The target was a DUF35 domain-containing protein from Halobacteria, with this sequence: MGAYVSVPTWWRQLDSRYRLVVGECTECGAHTFPPEGACVDCNAVDALEPVEPEGTGTIVAQTVIEGGAPPEFEALLDAEGAIGVALVELDGGARLPGMLTDCDPHGPERGDRVEATIRRIYEDEGVVRYGAKFRPL

The starting design was an 80-residue minibinder: GEYVIEQMHPVFEEINGKLILFAVLVYTNLNGVERAAAAARTVDEDSHVEIDVELDNDKKTVTVIFVEGDETNTQVIPLQ

This is the structural model for those sequences.
Amino acid sequence: MGAYVSVPTWWRQLDSRYRLVVGECTECGAHTFPPEGACVDCNAVDALEPVEPEGTGTIVAQTVIEGGAPPEFEALLDAEGAIGVALVELDGGARLPGMLTDCDPHGPERGDRVEATIRRIYEDEGVVRYGAKFRPL
Amino acid sequence: GEYVIEQMHPVFEEINGKLILFAVLVYTNLNGVERAAAAARTVDEDSHVEIDVELDNDKKTVTVIFVEGDETNTQVIPLQ
Repeated sequence: MGAYVSVPTWWRQLDSRYRLVVGECTECGAHTFPPEGACVDCNAVDALEPVEPEGTGTIVAQTVIEGGAPPEFEALLDAEGAIGVALVELDGGARLPGMLTDCDPHGPERGDRVEATIRRIYEDEGVVRYGAKFRPL
Repeated sequence: GEYVIEQMHPVFEEINGKLILFAVLVYTNLNGVERAAAAARTVDEDSHVEIDVELDNDKKTVTVIFVEGDETNTQVIPLQ
């Protein structure tokens, strides 16, 4: 399994209105994230329309990153502590990953209710990019 | 049963002024339960990174390999 990630391309695809967006399939109605490519349920191509989903959901799986990374990354972890990441199933059905925020990263568990909150992802030379993180309800 | 890697999602976050690319894996374990694992590396705004994921059911590990030009970063993650 593999992927190719172009950071410039990824930034150009972010919604300028600072909102969470998923793809709703015009063929079957299923929600897909990211809102591009083929529908995850029916494989229809060119069928995803961007929609703003309800931002509440449930943790399906989570992990905490606190060590074992390459040496240069460990210094960042020492400064920040642990980093929580979850796969969340939104109430509308889309599954998407995101950072956990406003909590102890070790606290959230599978089955916990969370909500998406728009947070700063990156700033370079005065340009701020936003995206969704998840906080416990 | 066997482990199955279901998805891999890139997630970005700034930590201490560094942009971090997380490769977040979603997998199904031997008991049919969905789990997450993550590997990470630093990137910058113009990075182009190839991510490869290799599952080893015998060792119960997944290996995440980040490739950018001549640079390769590898992280081995034990599965639950």

The site had two main parts. The target's N-terminal segment, Met1 to Val7, paired through backbone hydrogen bonds with the binder's fourth strand and the loop before it. The binder's first three strands covered a largely nonpolar target surface that included Ile65, Phe73, Ile83, Val85, Leu87, Pro97 and Met99, with salt bridges to the target's Arg95, Arg120 and Lys133. All structures and binding effects here were computed, and confirming them would take experiments.

## Design 1: I20W + A37Y

Here I20W + A37Y lowered predicted binding, and the starting design was retained. In the binder's second strand, Ile20 had rested against the target's Phe73, while Ala37 in the third had only grazed the target's Thr63. The variant could not be placed reliably on the target. Two large aromatic rings may have been too much to accommodate, but their effects could not be separated.

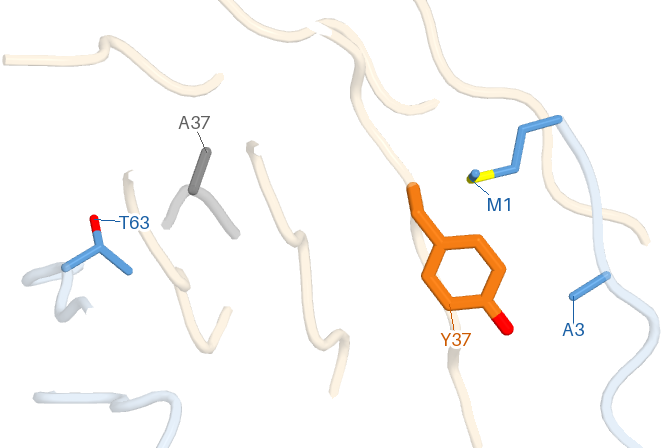
A37Y overlaid on the earlier pose with target Met1, Ala3 and Thr63, showing the old side chain in gray, the new one in orange and target residues in blue. These views use one predicted model apiece and draw its polar contacts as dashes; the discussion ignores those that don't recur across predictions.

## Design 2: F12W

Incorporating F12W sharply reduced predicted affinity, so it was dropped. Phe12, in the binder's first strand, had lain against the target's Val7 and Trp10. With tryptophan there, no dependable model of the complex emerged. The replacement preserved aromatic character, which suggested that the trouble lay in the size or shape of the larger indole ring.

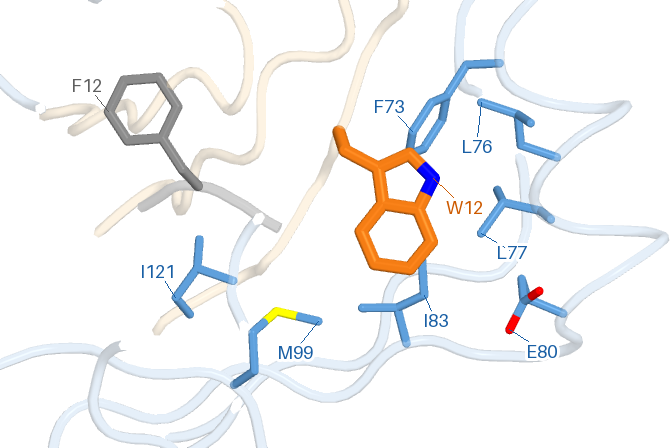
F12W overlaid on the earlier pose, with target residues including Phe73, Ile83, Met99 and Ile121.

## Design 3: F12V + N16G

With F12V + N16G, the complex was predicted to form about as readily as with the starting design, which stayed in place. The binder's Val12 still reached the target's Trp10 but no longer its Val7. In the nearby binder loop, Asn16 had leaned on the target's Leu76, whereas glycine only brushed that residue and the target's Glu80.

Elsewhere, the binder's Met8 gained contact with the target's Met1 and Gly2, and the binder's Ile15 with the target's Met99, while a hydrogen bond to the target's Arg110 disappeared. These gains and losses may have balanced.

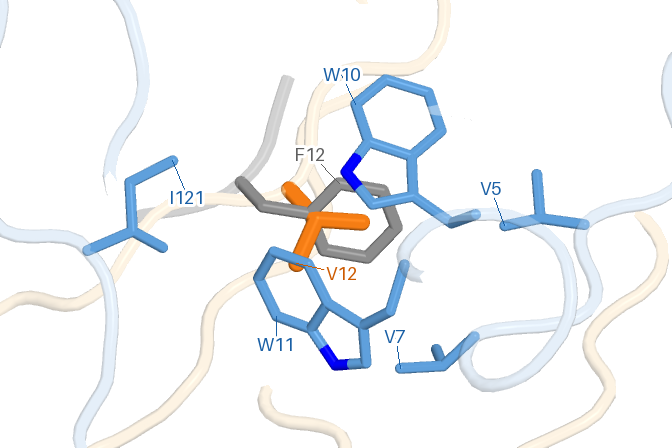
F12V with target Val5, Val7, Trp10, Trp11 and Ile121.

## Design 4: V11M

Here V11M raised predicted binding and gave the best design so far. Val11, in the binder's first strand, had touched the target's Pro97 and Met99. Methionine kept the Pro97 contact and exchanged Met99 for the target's Val85 and Gly98. Its longer, flexible, nonpolar side chain probably followed this surface better than a short, branched one.

Neighboring contacts shifted too: the binder's His9 reached the target's Leu87, and the binder's Phe22 moved from the target's Met99 to its Val85. V11M was carried forward.

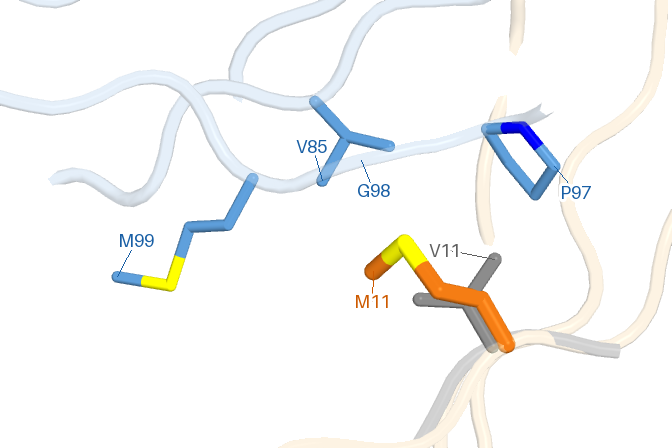
V11M with target Val85, Pro97, Gly98 and Met99.

## Design 5: I20V + R35K

Incorporating I20V + R35K boosted predicted affinity further, and both replacements were kept. The binder's Ile20 had contacted the target's Phe73 and Leu76, and the shorter valine held only Phe73. At binder position 35, lysine preserved the positive charge and, like arginine, just skimmed the target's Ala61.

New contacts joined the binder's Thr42 to the target's Phe73 and the binder's Met8 to the target's Gly2, although the binder's His9 and Met11 lost the target's Leu87 and Val85, respectively. The contacts did not clearly explain the gain, and neither replacement could be credited alone.

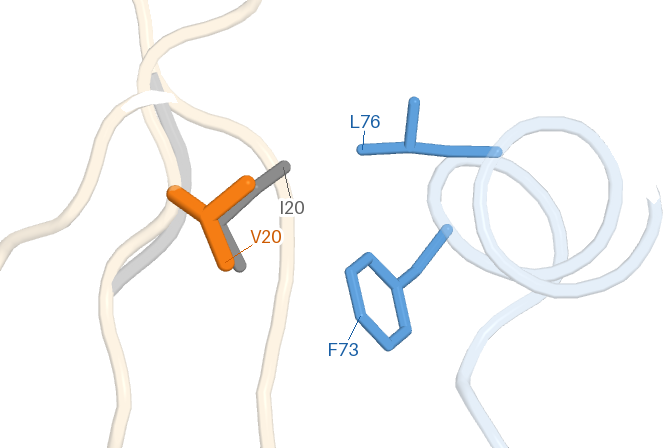
I20V with target Phe73 and Leu76.

## Design 6: E14D

After E14D, the complex was expected to form far less readily than with the best design so far, and glutamate was retained. Glu14, in the binder's first strand, had packed against the target's Tyr122. The variant's position on the target was uncertain. Aspartate carries the same charge but is one methylene shorter and generally less suited to strands, so reach or strand stability may have mattered.

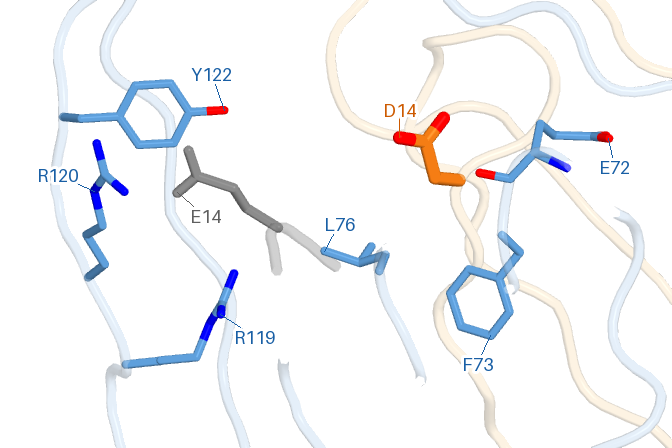
E14D overlaid on the earlier pose, with target residues including Arg119, Arg120 and Tyr122.

## Design 7: V53T

Here V53T greatly lowered predicted binding and was set aside. Val53, in the binder's fourth strand, had both packed against the target's Met1 and formed a backbone hydrogen bond with it. The variant gave no trustworthy bound structure. Threonine has nearly the shape of valine but replaces a methyl with a hydroxyl, and that polarity may have unsettled this end of the strand pairing.

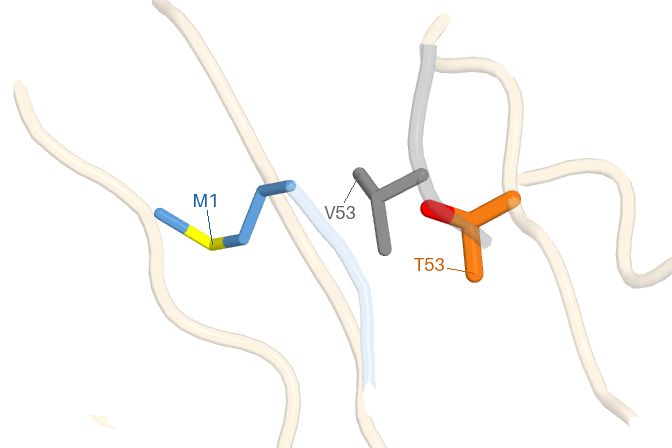
V53T overlaid on the earlier pose, with target Met1.

## Design 8: A36W + A37Y

Incorporating A36W + A37Y cut predicted affinity steeply, and neither replacement was kept. In the binder's third strand, Ala36 had fitted against the target's Ala61, Gln62 and Thr63, and the adjacent binder residue, Ala37, had scarcely reached Thr63. The new contacts could not be assigned with confidence. Crowding was a plausible cause, since a place that suits a methyl group may not hold an indole. A37Y had also been part of design 1, so tryptophan could not take the blame alone.

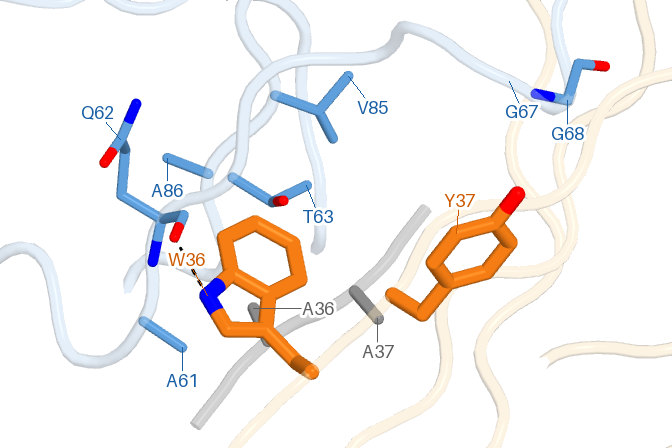
A36W + A37Y with target residues including Ala61, Gln62, Thr63 and Val85.

## Design 9: E13R

With E13R, the modelled complex formed much less readily, and the replacement was rejected. Glu13, in the binder's first strand, had lain against the target's Met99 and Lys133. No reliable arrangement was found for the variant. Arginine would have brought a longer, positively charged side chain beside that lysine, making repulsion, crowding or both the likely explanation.

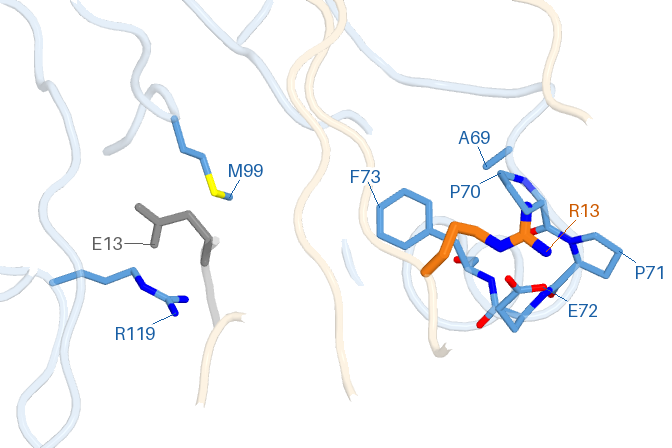
E13R overlaid on the earlier pose, with target residues including Glu72, Phe73, Met99 and Arg119.

## Design 10: F22K + I51A

Here F22K + I51A lowered computed binding by a wide margin, and both were discarded. Phe22, in the binder's second strand, had sat among the target's Ile65, Ile83 and Val85. The backbone of the binder's Ile51 had paired with the target's Ala3.

The variant had no convincing placement. Burying a lysine among nonpolar side chains would probably be costly. Alanine could still make the backbone bond but favors strands less than isoleucine does, so either replacement may have contributed.

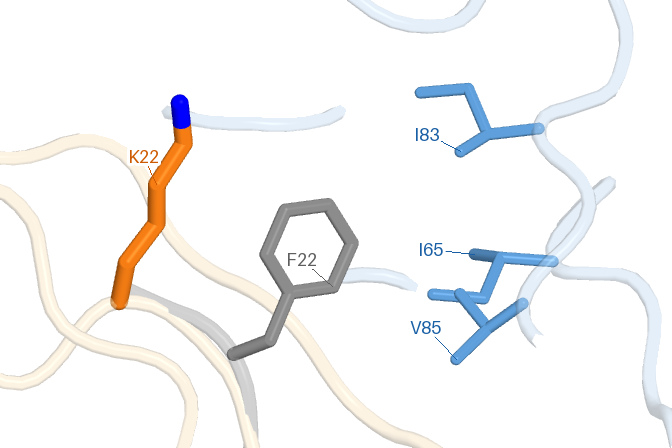
F22K overlaid on the earlier pose, with target Ile65, Ile83 and Val85.

## Design 11: F12V + E45I

Incorporating F12V + E45I left predicted affinity about the same, and the pair was not adopted. The binder's Phe12 had spanned the target's Val5, Val7 and Trp10, of which valine kept only Trp10. In a binder loop, Glu45 had touched the target's Trp11 and formed a salt bridge with its Arg129, but had also been close to its negatively charged Asp124.

Isoleucine made only glancing contacts there, so an attraction and a repulsion were removed together and may have cancelled. The binder's Gln75 also gained a hydrogen bond to the backbone of the target's Gly67.

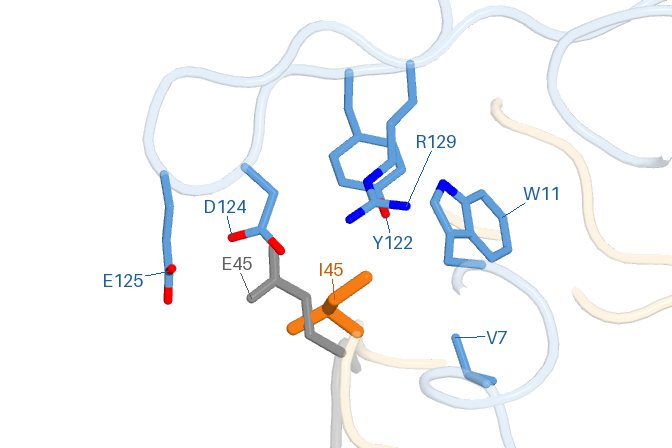
E45I with target residues including Trp11, Tyr122, Asp124 and Arg129.

## Design 12: H9F + A36V

Upon the replacements H9F + A36V, the complex was predicted to form more readily, and this became the best design so far. The binder's His9 had contacted the target's Pro97, and phenylalanine added the target's Phe33. At binder position 36, valine kept the target's Ala61 and traded its Gln62 and Thr63 for Leu87. The binder's Ala38 also reached the target's Val85, while the binder's Asn16 lost the target's Leu76.

Both new side chains met nonpolar partners, so better hydrophobic packing was a reasonable explanation. Neither was tested alone, and both were carried forward.

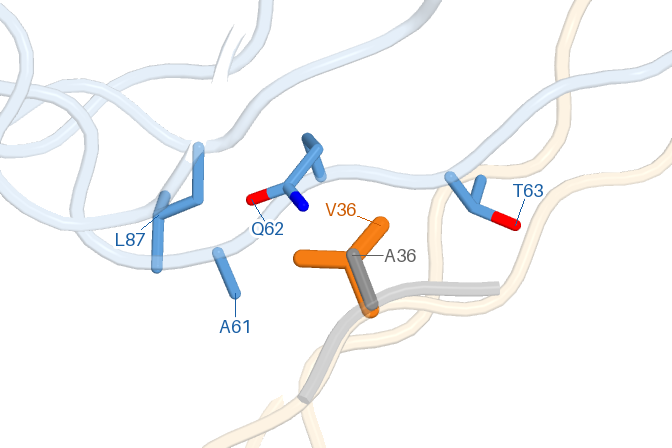
A36V with target Ala61, Gln62, Thr63 and Leu87.

## Design 13: F12N + D44H

Here F12N + D44H kept predicted binding roughly steady and was not taken further. The binder's Phe12 had packed against the target's Val5, Val7 and Trp10, whereas asparagine only grazed the two valines. Binder loop position 44 made marginal contact with the target's Val7 before and after.

The contacts did not explain why the lost packing cost so little. Together with the valine and tryptophan variants, this suggested that position 12 tolerated shrinking better than growing, although the smaller residues always came with a second replacement.

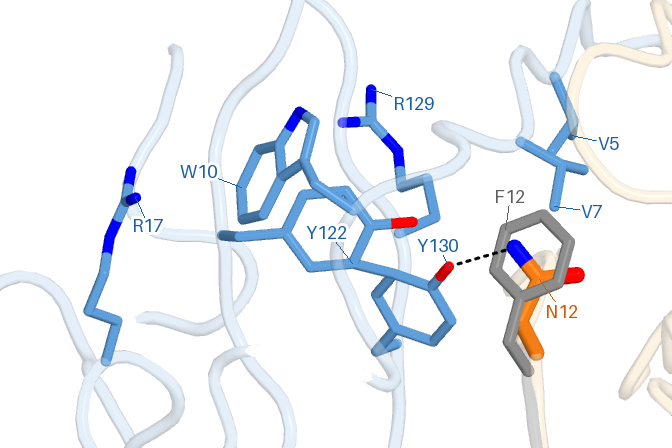
F12N with target residues including Val5, Val7 and Trp10.

## Design 14: V33F

Incorporating V33F strongly reduced expected affinity, so valine stayed. Val33, in the binder's third strand, had made only slight contact with the target's Arg110, and the variant could not be positioned with any certainty. So small a contact did not account for so large a loss. The ring may have clashed at the interface edge or disturbed the binder's own fold.

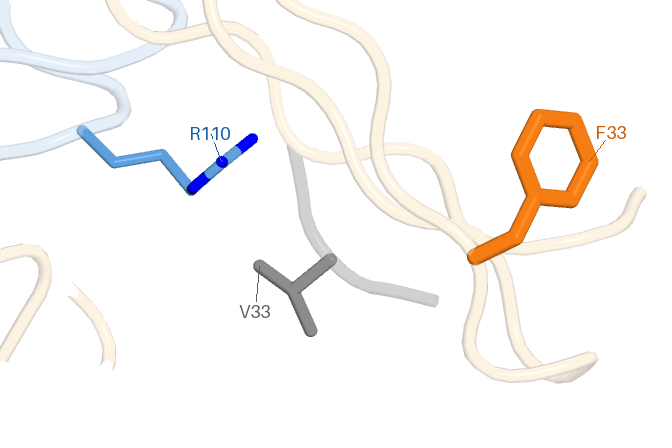
V33F overlaid on the earlier pose, with target Arg110.

## Design 15: H48D

After H48D, the modelled complex formed about as readily, and histidine was retained. His48, in the binder's fourth strand, had formed hydrogen bonds with the target's Tyr4 and Ser6 and rested on its Tyr4 and Pro8. Aspartate kept both hydrogen-bond partners and packed against Tyr4 and Ser6. Either polar side chain seemed able to serve this part of the target strand.

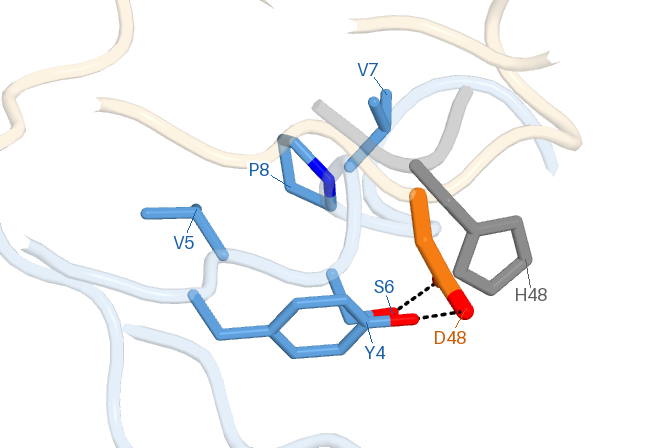
H48D with target residues Tyr4 through Pro8.

## Design 16: L19Y + F22V

Here L19Y + F22V lowered predicted binding severely, and the pair was dropped. In the binder's second strand, Leu19 had contacted the target's Trp11, and Phe22 had covered the target's Ile65, Ile83 and Val85. The variant's bound structure was too uncertain to interpret. Valine may have left that patch underfilled, or tyrosine may have fitted poorly beside Trp11. As in design 10, the loss of Phe22 was not tested in isolation.

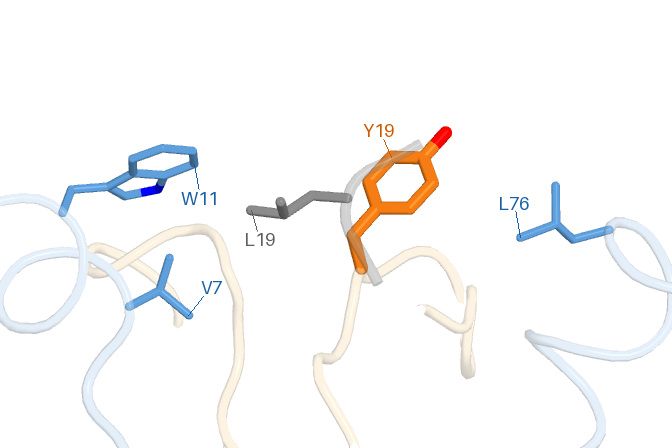
L19Y overlaid on the earlier pose, with target Val7, Trp11 and Leu76.

## Design 17: E13A

Incorporating E13A did not appreciably alter predicted affinity, and the best design so far stood. Alanine at binder position 13 still touched the target's Met99 but gave up both the packing and the salt bridge with its Lys133. The binder's Ile15 gained the target's Ile83, while the binder's Val36 lost the target's Leu87. The salt bridge thus appeared dispensable, and the penalty for E13R more likely came from adding arginine than from removing glutamate.

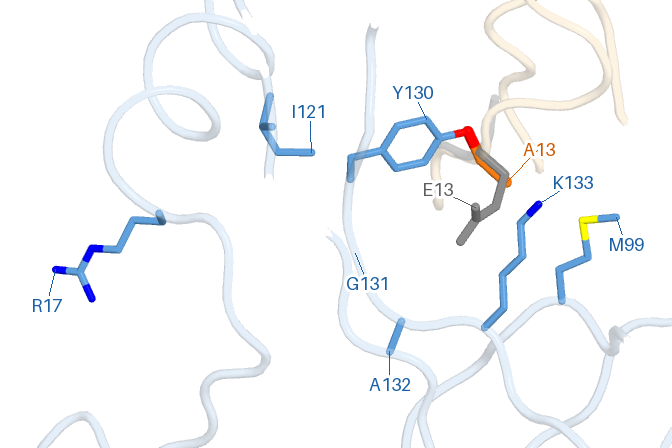
E13A with target residues including Met99, Ile121 and Lys133.

## The final design and what the predictions favored

Design 12 was the best overall, with this sequence: GEYVIEQMFPMFEEINGKLVLFAVLVYTNLNGVEKVAAAARTVDEDSHVEIDVELDNDKKTVTVIFVEGDETNTQVIPLQ

It carried H9F + V11M + I20V + R35K + A36V, was predicted to bind far better than the starting design, and had a confidently modelled interface.

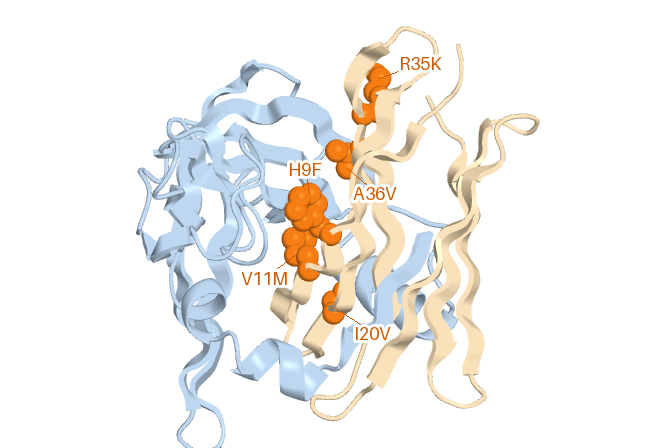
The whole final complex, with the target in pale blue, the binder in pale orange and the side chains that differ from the start as orange spheres.

The predictions favored well-fitted nonpolar side chains on the binder's first three strands. Methionine at binder position 11, against the target's Pro97 and Gly98, was the only improvement isolated by a single replacement. The binder's Phe9 and Val36, reaching the target's Phe33 and Leu87, were favored as a pair, as were its Val20 and Lys35. The binder's Phe22, over the target's Ile65, Ile83 and Val85, and its Leu19, beside the target's Trp11, looked worth preserving, though that evidence came from paired replacements.

The favored design also kept its backbone pairing with the target's N-terminal segment through binder positions 47, 49, 51 and 53, with nonpolar valine preferred to threonine at 53. Binder position 14 favored glutamate over aspartate beside the target's Tyr122. There was more freedom at binder position 48, which accepted either hydrogen-bonding side chain, at 13, which accepted alanine, and, within paired replacements, at 12, 16, 44 and 45.

The predictions argued against tryptophan at binder position 12, arginine at 13 and phenylalanine at 33, and against tyrosine at 37 combined with tryptophan at 20 or 36. Added bulk alone was a poor guide to predicted affinity, which rose when modestly larger side chains reached nonpolar target residues close by.